# Binding a putative pterin-4-alpha-carbinolamine dehydratase with an antibody Fv

The target was a putative pterin-4-alpha-carbinolamine dehydratase from Pseudomonadota. Its binding site combined a helix near the N-terminus with neighbouring strands and loops.

Target sequence: MMQKLNSTQVAEMLFTLPGWSHDAQRESISRTYVFADFMQAFAFMTQIAMAAEKHNHHPEWSNVYNRVSITWTTHDVNGLSGNDIAMAQLCDRACAAYAQASSST

Starting antibody Fv: VH: EVQLVQSGAEVKKPGASVKVSCKASGYTSTPYLMHWVRQAPGQGLEWIGYILRSNGRPTYRRKFQGRVTMTADTSTSTVYMELSSLRSEDTAVYYCARDRDNTDAFGYWGQGTLVTVSS VL: DVQVTQSPSSLSASVGDRVTITCRSSQSNSYSNSNNDISWYLHKPGKAPQLLIYETSKRASGVPDRFSGSGSGTDFTLTISSLQPEDFATYYCQQSRTTLKTFGQGTKVEIK

A model of the two together, with the target as the first chain:
């Protein structure tokens, strides 16, 4: 069952996500990944899309060539849930398979 | 029982800094947020920010970004809030407060610290 | 920042009256909100604020059942069913839905 994270939980879990930016007003987390080329970016997005569908938790995202910008939030709770953290961690793990990928910041 | 004890009243001149402490007692160390809230004379409550004690990471309301610094000393169960470049409108009672039972509600409050900024 | 606006800013009432205070939260988007966390506090001069209601409708431990909270979406209410002499104070709502906390301006409840 999906539950809204309280402020302490958010602060603790964000420590495990140092590459992610937190929008405290909206309660969302975001990261931009830079890949070597479009093929890697699209492969990454395809992997995340399949995981998102399996978990019934989908990102707000965009892609420009080799850049993928991803935002996680949980609309049903109007905030952040464990699903947002889990999907962000999954994104970081998936990105690690592409040795040249990195955050644009 | 959780208790929050704050440092005593301070009188400061404009442009100075003040550092207020808040010591928690009544149970063993566990992760919690310590929030800071102030009330200027004749005004309502104003949230300043928080610090997560376990990692020392603060979050500040944008209004205070750049003038406030929060730190934590886990060995003494004490958190600090320092406000710099003081102005007369910073005269207020400053409270530390923490969430009760992970509810995002401030169930525990310090007694308050009066900070007076005057020439 | 998420803004919260209380009304009225003050009111006069007698012991035994039913008192209602409202809190309106601004929203940054159109998403449905089934779980908006509003807390209510009582504050008397010279004392620390006291938590009355958390998670919109749950009374904090030790709070008399004459205090109740309700609401959803952007509109929330604190109700005191029968005002007692110790209830003359200033009341604040606080949005706790986000990690960024915002207090309302306060509602002063005075004796008529």
């Amino acid at each position: 069952m999906m539950q809204k994270l309280n402020s302490t939980q958010v602060a603790e879990m964000l420590f495990t996500l140092p590459g992610w930016s937190h929008d405290a007003q909206r309660e969302s987390i975001s990261r931009t990944y830079v890949f070597a080329d479009f093929m890697q970016a699209f492969a990454f997005m395809t992997q995340i899309a399949m995981a998102a569908e399996k978990h019934n938790h989908h990102p707000e995202w965009s892609n420009v060539y080799n850049r993928v910008s991803i935002t996680w939030t949980t609309h049903d709770v109007n905030g952040l849930s464990g699903n947002d953290i889990a999907m962000a961690q999954l994104c970081d793990r998936a990105c690690a398979a592409y040795a040249q990928a990195s955050s644009s910041t | 029982e959780v208790q929050l004890v704050q440092s005593g009243a301070e009188v400061k001149k404009p442009g100075a800094s003040v550092k207020v402490s808040c010591k928690a007692s009544g149970y063993t160390s566990t992760p919690y947020l310590m929030h800071w809230v102030r009330q200027a004379p004749g005004q309502g409550l104003e949230w300043i920010g928080y610090i997560l004690r376990s990692n020392g990471r603060p979050t500040y309301r944008r209004k205070f970004q750049g003038r406030v610094t929060m730190t934590a000393d886990t060995s003494t169960s004490t958190v600090y809030m320092e406000l710099s470049s003081l102005r007369s409108e910073d005269t207020a009672v400053y409270y530390c407060a923490r969430d009760r039972d992970n509810t995002d509600a401030f169930g525990y409050w310090g007694q308050g610290t009066l900070v007076t900024v005057s020439s | 920042d998420v803004q919260v606006t209380q009304s009225p800013s003050s009111l006069s009432a007698s012991v035994g009256d039913r008192v209602t205070i409202t809190c309106r939260s601004s929203q940054s988007n159109s998403y449905s909100n089934s779980n908006n966390d509003i807390s209510w506090y009582l504050h008397k001069p010279g004392k620390a604020p006291q938590l009355l209601i958390y998670e919109t409708s749950k009374r904090a431990s030790g709070v008399p059942d004459r205090f109740s909270g309700s609401g959803s979406g952007t509109d929330f209410t604190l109700t005191i069913s029968s005002l007692q002499p110790e209830d003359f104070a200033t009341y604040y709502c606080q949005q706790s839905r986000t990690t960024l906390k915002t207090f309302g301006q306060g509602t002063k409840v005075e004796i008529k």

All structures and binding changes here were computed, and none was measured in the lab. H: and L: mark the binder's heavy and light chains, and unprefixed residues belong to the target. Numbering is sequential along each chain.

In the starting model, the heavy chain lay along the helix from Ser7 to Phe15. The light chain's third binding loop, CDR-L3, shared Ser7 and reached out to Lys4, His22, Ala24, Glu27 and Asn78. Each trial altered the running best and was compared with it.

## CDR-L3 and the target's Ala24 loop

Trial 1 combined H:D99T + L:T99S. H:Asp99 only grazed Thr8, while L:Thr99 rested against Ser7, Val10, His22 and Glu27 and hydrogen-bonded to Glu27. This form of the binder was predicted to grip the target more tightly, and it became the running best. H:Thr99 still grazed Thr8, and L:Ser99 kept the bonds to Glu27 but now leaned on Ala24. Losing a methyl group may have let CDR-L3 resettle, or removing a charge near the helix may have helped.

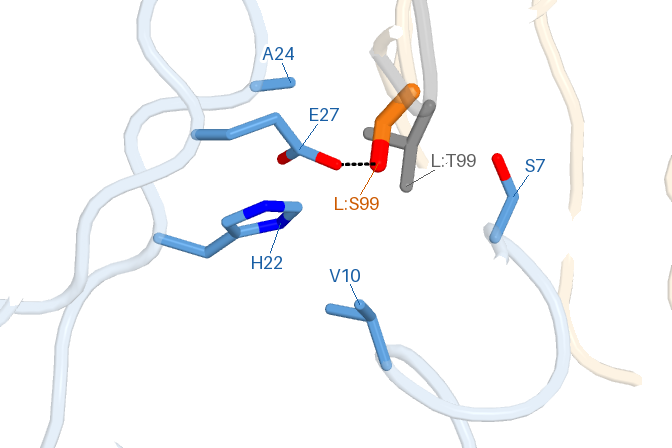
L:T99S is shown with the old side chain in gray, the new one in orange, and target Ser7, Val10, His22, Ala24 and Glu27 in blue. Here and below, any dashes link polar atoms that lie close in one sampled model; the text counts only contacts that most of the models share.

Trial 2 introduced L:N29L + L:L100V. L:Asn29 had no lasting contact with the target, and L:Leu100 lay against Ala24 and Gln25. In short, the prediction was better binding, and both edits were kept. L:Leu29 stayed out of contact, and L:Val100 retained the leucine's partners. Elsewhere, H:Tyr50 met Ser7, H:Arg57 hydrogen-bonded to the Leu17 backbone and H:Thr59 to His22, while L:Thr98 left Glu27. The shorter valine may have let the heavy chain sit closer, though its effect was not isolated.

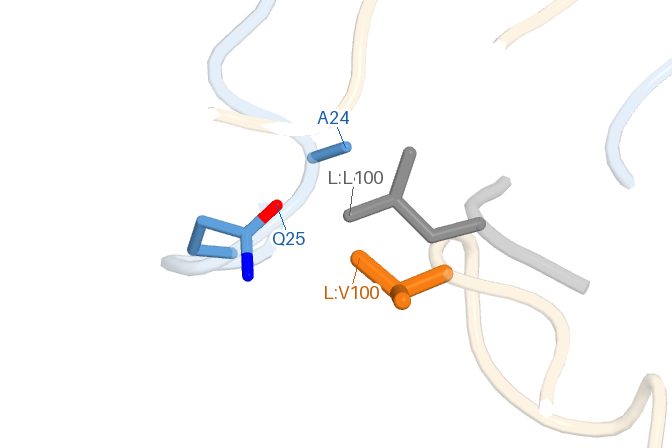
L:L100V is shown beside target Ala24 and Gln25.

## The helix and its flanks

Trial 3 paired H:R57Y + L:R97L. H:Arg57 hydrogen-bonded to the backbones of Leu14, Leu17 and Trp20. L:Arg97 lay against the similarly charged Lys4, bonded to it through its own backbone, and also bonded to the Val77 backbone. With these edits, the modelled complex appeared far less stable than the running best, and the pair was dropped. H:Tyr57 touched Ser21 and bonded to the His22 backbone, while L:Leu97 only rested on Lys4. His22 exchanged H:Thr59 for H:Tyr50 and L:Ser99 as hydrogen-bond partners. Giving up polar anchors on both flanks at once may have been costly, but this did not condemn either edit alone.

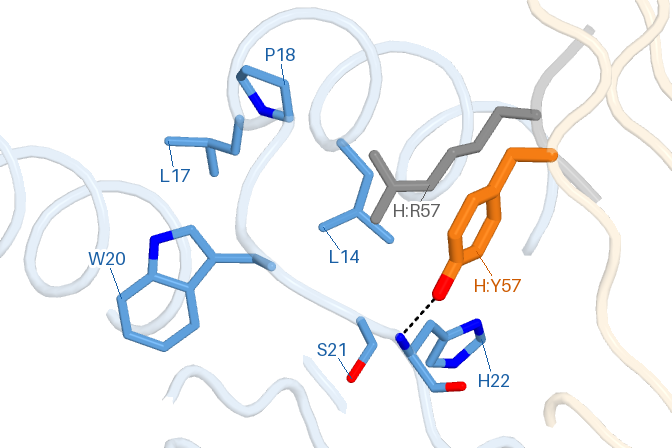
H:R57Y is shown with target Leu14, Leu17, Trp20, Ser21 and His22.

Trial 4 tested H:L33F + H:T99F. H:Leu33 sat against Ser7 and Thr8 at the start of the helix, and H:Thr99 brushed Thr8. This variant was expected to bind much more weakly than the running best and was discarded. It could not be placed reliably on the target. Two aromatic rings plausibly crowded the space around Thr8.

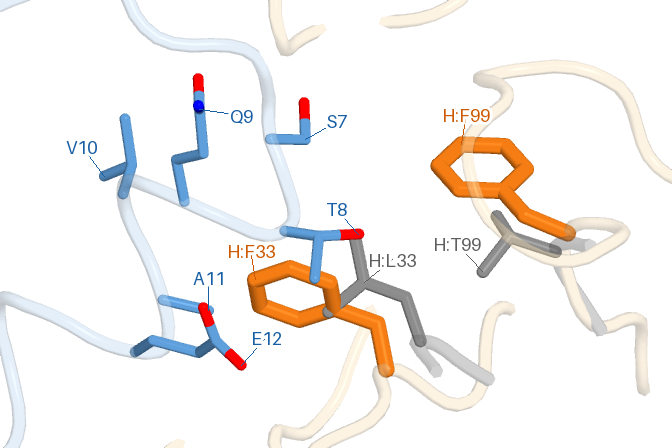
H:L33F + H:T99F is overlaid on the earlier design's pose, beside target Ser7 through Glu12.

Trial 5 made H:T99A + L:V100T. H:Thr99 lightly touched Thr8, and L:Val100 contacted Ala24 and Gln25. The variant was predicted to show weaker binding than the running best and was set aside. H:Ala99 lost touch with the target, while L:Thr100 kept the valine's partners and added a backbone-to-backbone hydrogen bond with Ala24. The bonds from H:Arg57 to Leu17 and H:Thr59 to His22 disappeared. Both edits removed nonpolar surface, which may have loosened the fit.

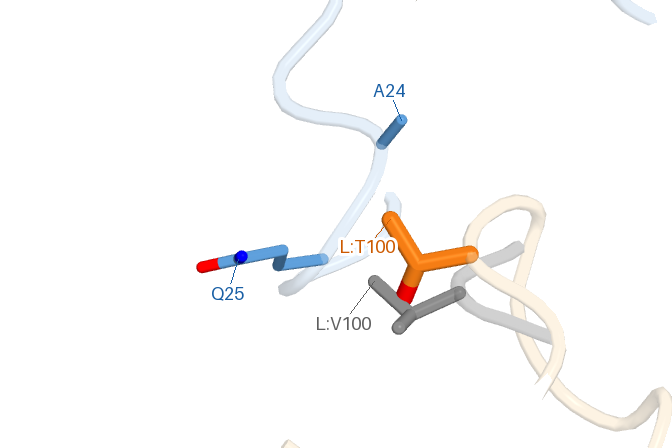
L:V100T is shown next to target Ala24 and Gln25.

Trial 6 brought in H:N55D + H:D104N. H:Asn55 hydrogen-bonded to the Ala11 backbone and touched Phe15, while H:Asp104 bonded to the Ser7 backbone. This form was predicted to grip far less tightly and was not kept. No dependable binding geometry emerged, but the chemistry suggested a reason. The first turn of a helix exposes backbone NH groups that suit a negative charge, which H:Asn104 lacked. H:Asp55, in turn, could not donate a hydrogen bond to a backbone carbonyl.

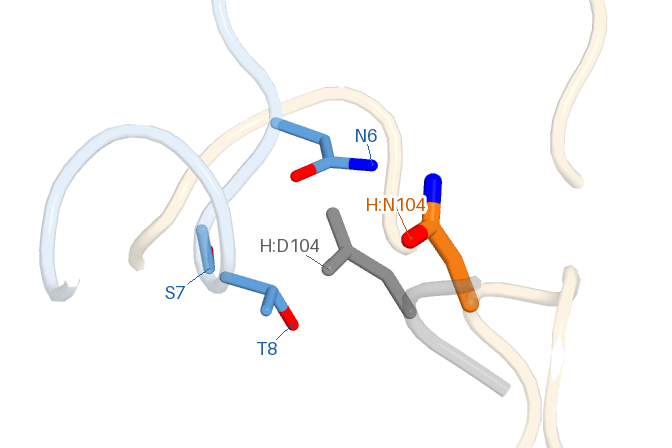
H:D104N is overlaid on the earlier design's pose, near target Asn6, Ser7 and Thr8.

Trial 7 combined H:D104V + L:R97Q. H:Asp104 held the Ser7 backbone, and L:Arg97 engaged Lys4 and Val77. The computed verdict was much worse binding, so the running best stood. The binder's position was again uncertain. Valine cannot accept a side-chain hydrogen bond from the helix, making it a reasonable suspect, though the glutamine may also have contributed.

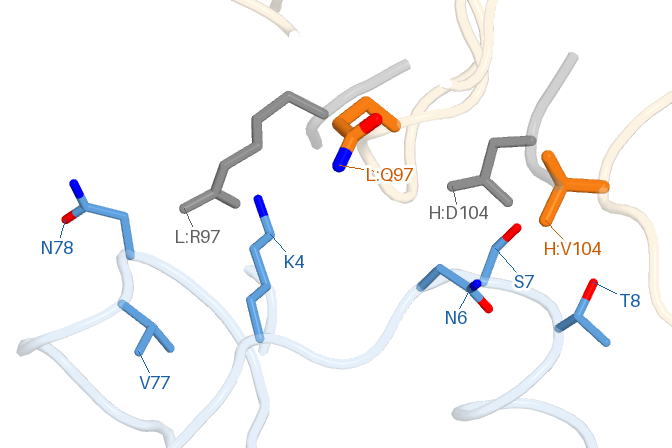
H:D104V + L:R97Q is shown with target Lys4, Asn6, Ser7, Thr8, Val77 and Asn78.

## The light chain around target Lys4

Trial 8 tested H:P58T + L:R97L. H:Pro58 made no persistent target contact, and L:Arg97 placed its positive charge close to that of Lys4. Carrying these edits, the modelled complex appeared more stable, and it became the running best. L:Leu97 kept the backbone bond to Lys4 and nestled against Asn78. L:Tyr31 reached Lys4, H:Arg62 bonded to Gln25, and H:Arg57 gave up its backbone bonds to lie on Ala11. Relief of charge repulsion was a plausible benefit. However, the same leucine had been part of the losing pair in trial 3, so the accompanying edit evidently mattered.

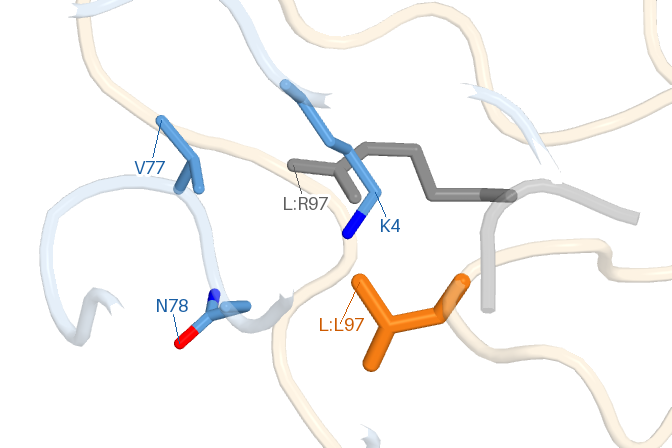
L:R97L is shown among target Lys4, Val77 and Asn78.

Trial 9 paired L:D37Y + L:V100T. L:Asp37 skimmed Lys4, while L:Val100 touched Ala24 and Gln25 and by now shared a backbone hydrogen bond with Ala24. The variant was expected to bind more weakly than the running best and was dropped. L:Tyr37 rested on Lys4, and L:Thr100 reproduced the valine's contacts. Removing a negative charge near the lysine may have hurt. So may the threonine, which again put a hydroxyl where valine had offered a methyl group.

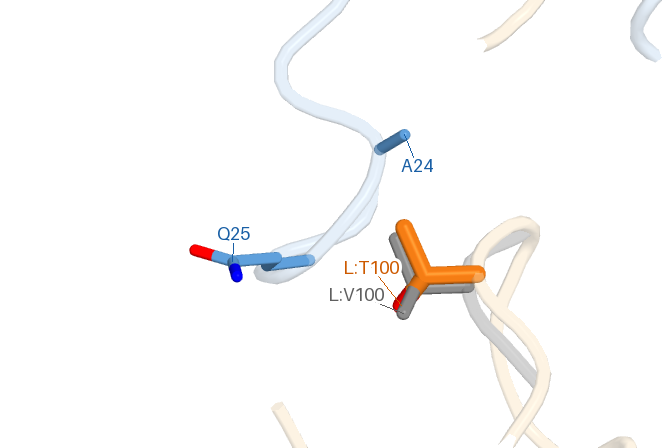
L:V100T is shown against target Ala24 and Gln25.

## The helix face and the rim of the site

Trial 10 introduced H:L33A + H:R57N. H:Leu33 covered Ser7 and Thr8, and H:Arg57 lay along Ala11 and Leu14. Much weaker binding than the running best was predicted, and neither edit was kept. The binder adopted a different pose, with H:Ala33 scarcely reaching Thr8 and H:Asn57 bonding to Glu12. Shortening both side chains probably removed the support that positioned the helix.

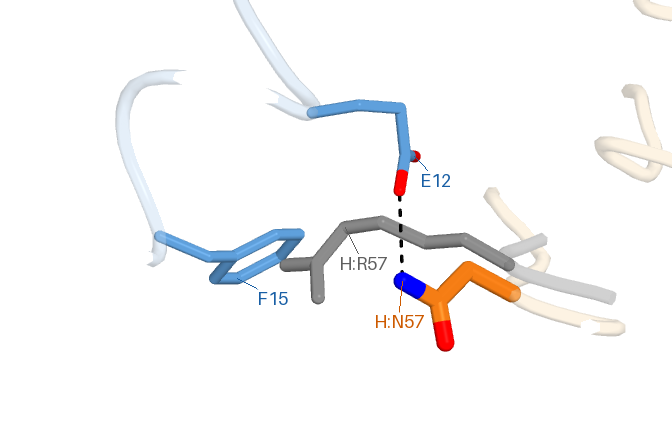
H:R57N is shown near target Glu12 and Phe15, with the old binder overlaid on the new pose.

Trial 11 made H:Y32H + L:K101Q. H:Tyr32 grazed Thr8, and L:Lys101 hydrogen-bonded to Ser7. This form was modelled as gripping far less tightly and was rejected. H:His32 had no stable contact, and L:Gln101 merely brushed Ser7. The shorter, neutral glutamine seemed unable to replace the lysine's bond, although the tyrosine's loss could also have counted.

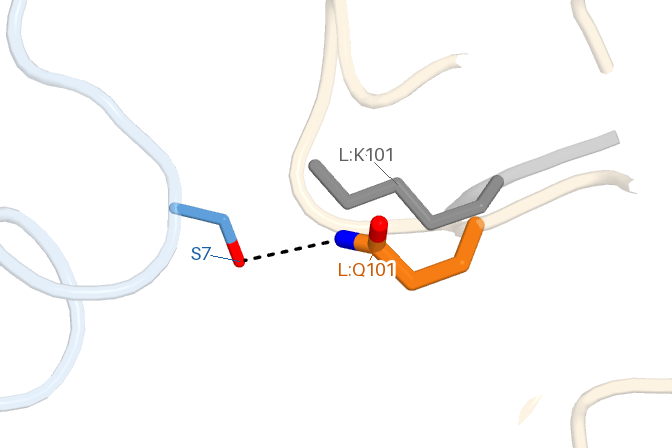
L:K101Q is shown beside target Ser7.

Trial 12 combined H:Y32H + L:S32N. Both original residues made marginal contacts, H:Tyr32 with Thr8 and L:Ser32 with Asp76. In brief, binding was predicted to be much worse, and the running best stayed. L:Asn32 gained a bond to the Asp76 backbone, but H:His32 again made no lasting contact. Packing along the helix shifted, as H:Pro31 left Glu12, H:Leu33 moved from Ser7 to Ala11, and H:Leu52 left Ala11. Two large setbacks sharing H:Y32H suggested that the tyrosine supported its loop's shape.

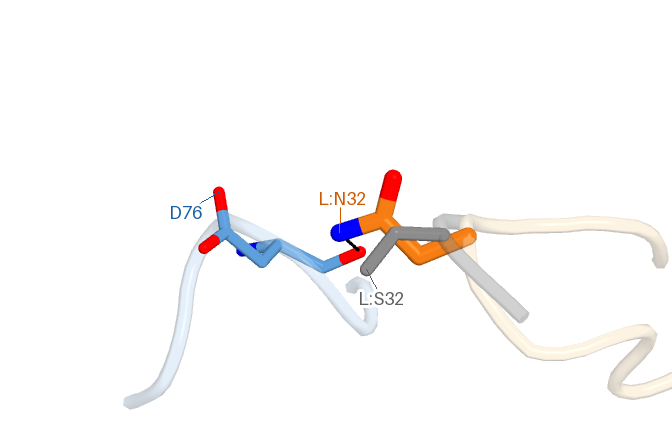
L:S32N is shown beside target Asp76.

Trial 13 tested H:L33Q + L:S28N. H:Leu33 pressed on Ser7 and Thr8, while L:Ser28 just reached Asn78. With this pair, the computed complex appeared far less stable than the running best, and the edits were abandoned. There was no trustworthy pose to inspect. A polar amide may have been poorly suited to the enclosed space that leucine filled.

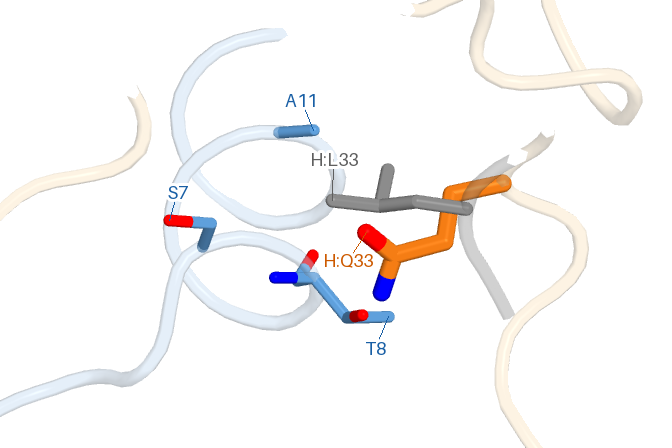
H:L33Q is overlaid on the earlier design's pose, near target Ser7, Thr8 and Ala11.

Trial 14 paired H:R57S + L:K101N. H:Arg57 contacted Ala11 and Leu14, and L:Lys101 bonded to Ser7. The variant was expected to bind far more weakly than the running best and was discarded. H:Ser57 hardly reached Ala11, L:Asn101 fell out of contact, and H:Asp104 no longer rested on Asn6. Both replacements were probably too short to span the gap to the helix.

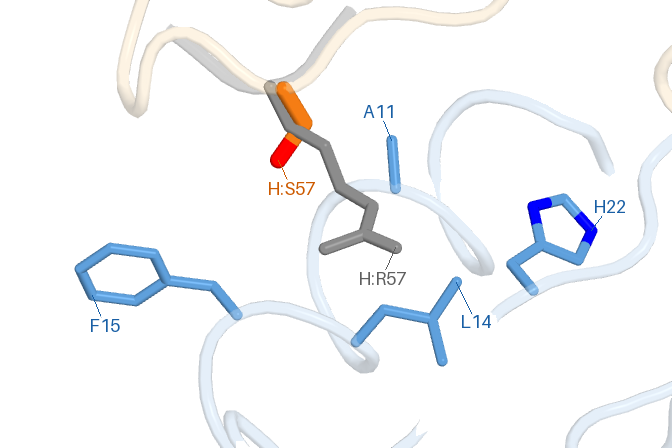
H:R57S is shown with target Ala11, Leu14, Phe15 and His22.

Trial 15 brought in H:L33W + L:S32H. H:Leu33 lay against Ser7 and Thr8, and L:Ser32 skimmed Asp76. The variant was predicted to show much weaker binding than the running best and was set aside. It settled into no clear position. Tryptophan was probably too bulky for the leucine's place, as phenylalanine may have been.

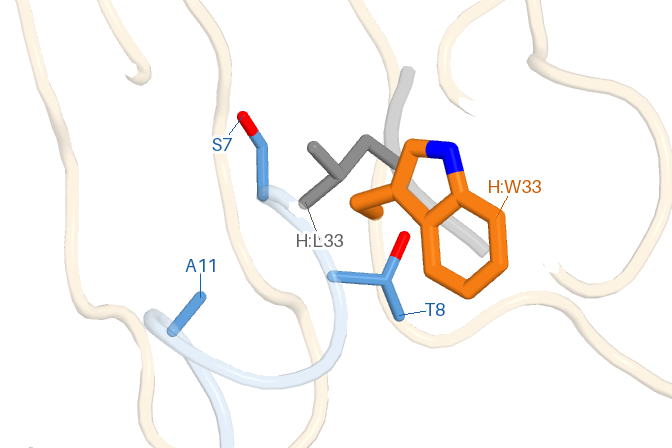
H:L33W is overlaid on the earlier design's pose, beside target Ser7, Thr8 and Ala11.

Trial 16 combined H:R57Y + L:T56A. H:Arg57 rested on Ala11 and Leu14, while L:Thr56 had no regular target contact. This form was predicted to grip more tightly, and it became the running best. H:Tyr57 spread across Ala11, Leu14 and Phe15 and hydrogen-bonded to His22. L:Ala56 remained out of contact, and L:Asp37 formed a salt bridge with Lys4. A ring tipped with a hydroxyl seemed well matched to a hydrophobic patch bordered by histidine. Unlike in trial 3, the arginine had no backbone bonds left to lose, and the neighbouring H:Thr58 may have let the ring sit differently.

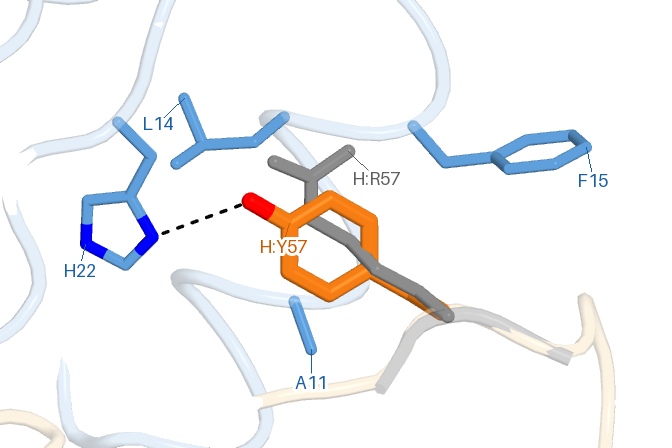
H:R57Y is shown with target Ala11, Leu14, Phe15 and His22.

## The whole interface

The design from trial 16 was the overall best, with far better predicted binding than the start and a confidently modelled interface. It carried H:R57Y + H:P58T + H:D99T and L:N29L + L:T56A + L:R97L + L:T99S + L:L100V.

Final antibody Fv: VH: EVQLVQSGAEVKKPGASVKVSCKASGYTSTPYLMHWVRQAPGQGLEWIGYILRSNGYTTYRRKFQGRVTMTADTSTSTVYMELSSLRSEDTAVYYCARTRDNTDAFGYWGQGTLVTVSS VL: DVQVTQSPSSLSASVGDRVTITCRSSQSLSYSNSNNDISWYLHKPGKAPQLLIYEASKRASGVPDRFSGSGSGTDFTLTISSLQPEDFATYYCQQSLTSVKTFGQGTKVEIK

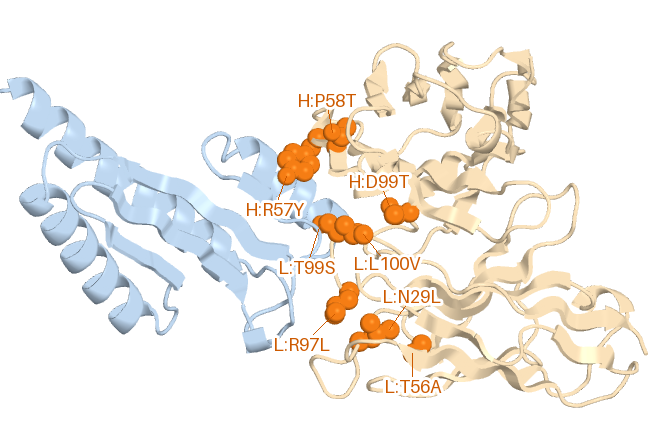
The final complex is shown with the target in pale blue, the binder in pale orange, and side chains that differ from the start as orange spheres.

Because edits came in pairs, preferences at single positions remained inferences. At the start of the helix, the predictions favored a medium-sized aliphatic residue at H:Leu33, a negative hydrogen-bond acceptor at H:Asp104 and a long donor at L:Lys101. Farther along, they favored a donor at H:Asn55 and an aromatic ring at H:Tyr57, the latter alongside H:Thr58.

Around target Lys4, the predictions favored neutral L:Leu97 with negative L:Asp37 nearby. At the Ala24 loop, they favored compact side chains, polar at L:Ser99 and nonpolar at L:Val100. They argued against enlarging, shrinking or adding polarity to H:Leu33, neutralizing H:Asp104, putting short side chains at H:57 or L:101, and using threonine at L:100. Histidine in place of H:Tyr32 was also disfavored, even though that tyrosine hardly met the target.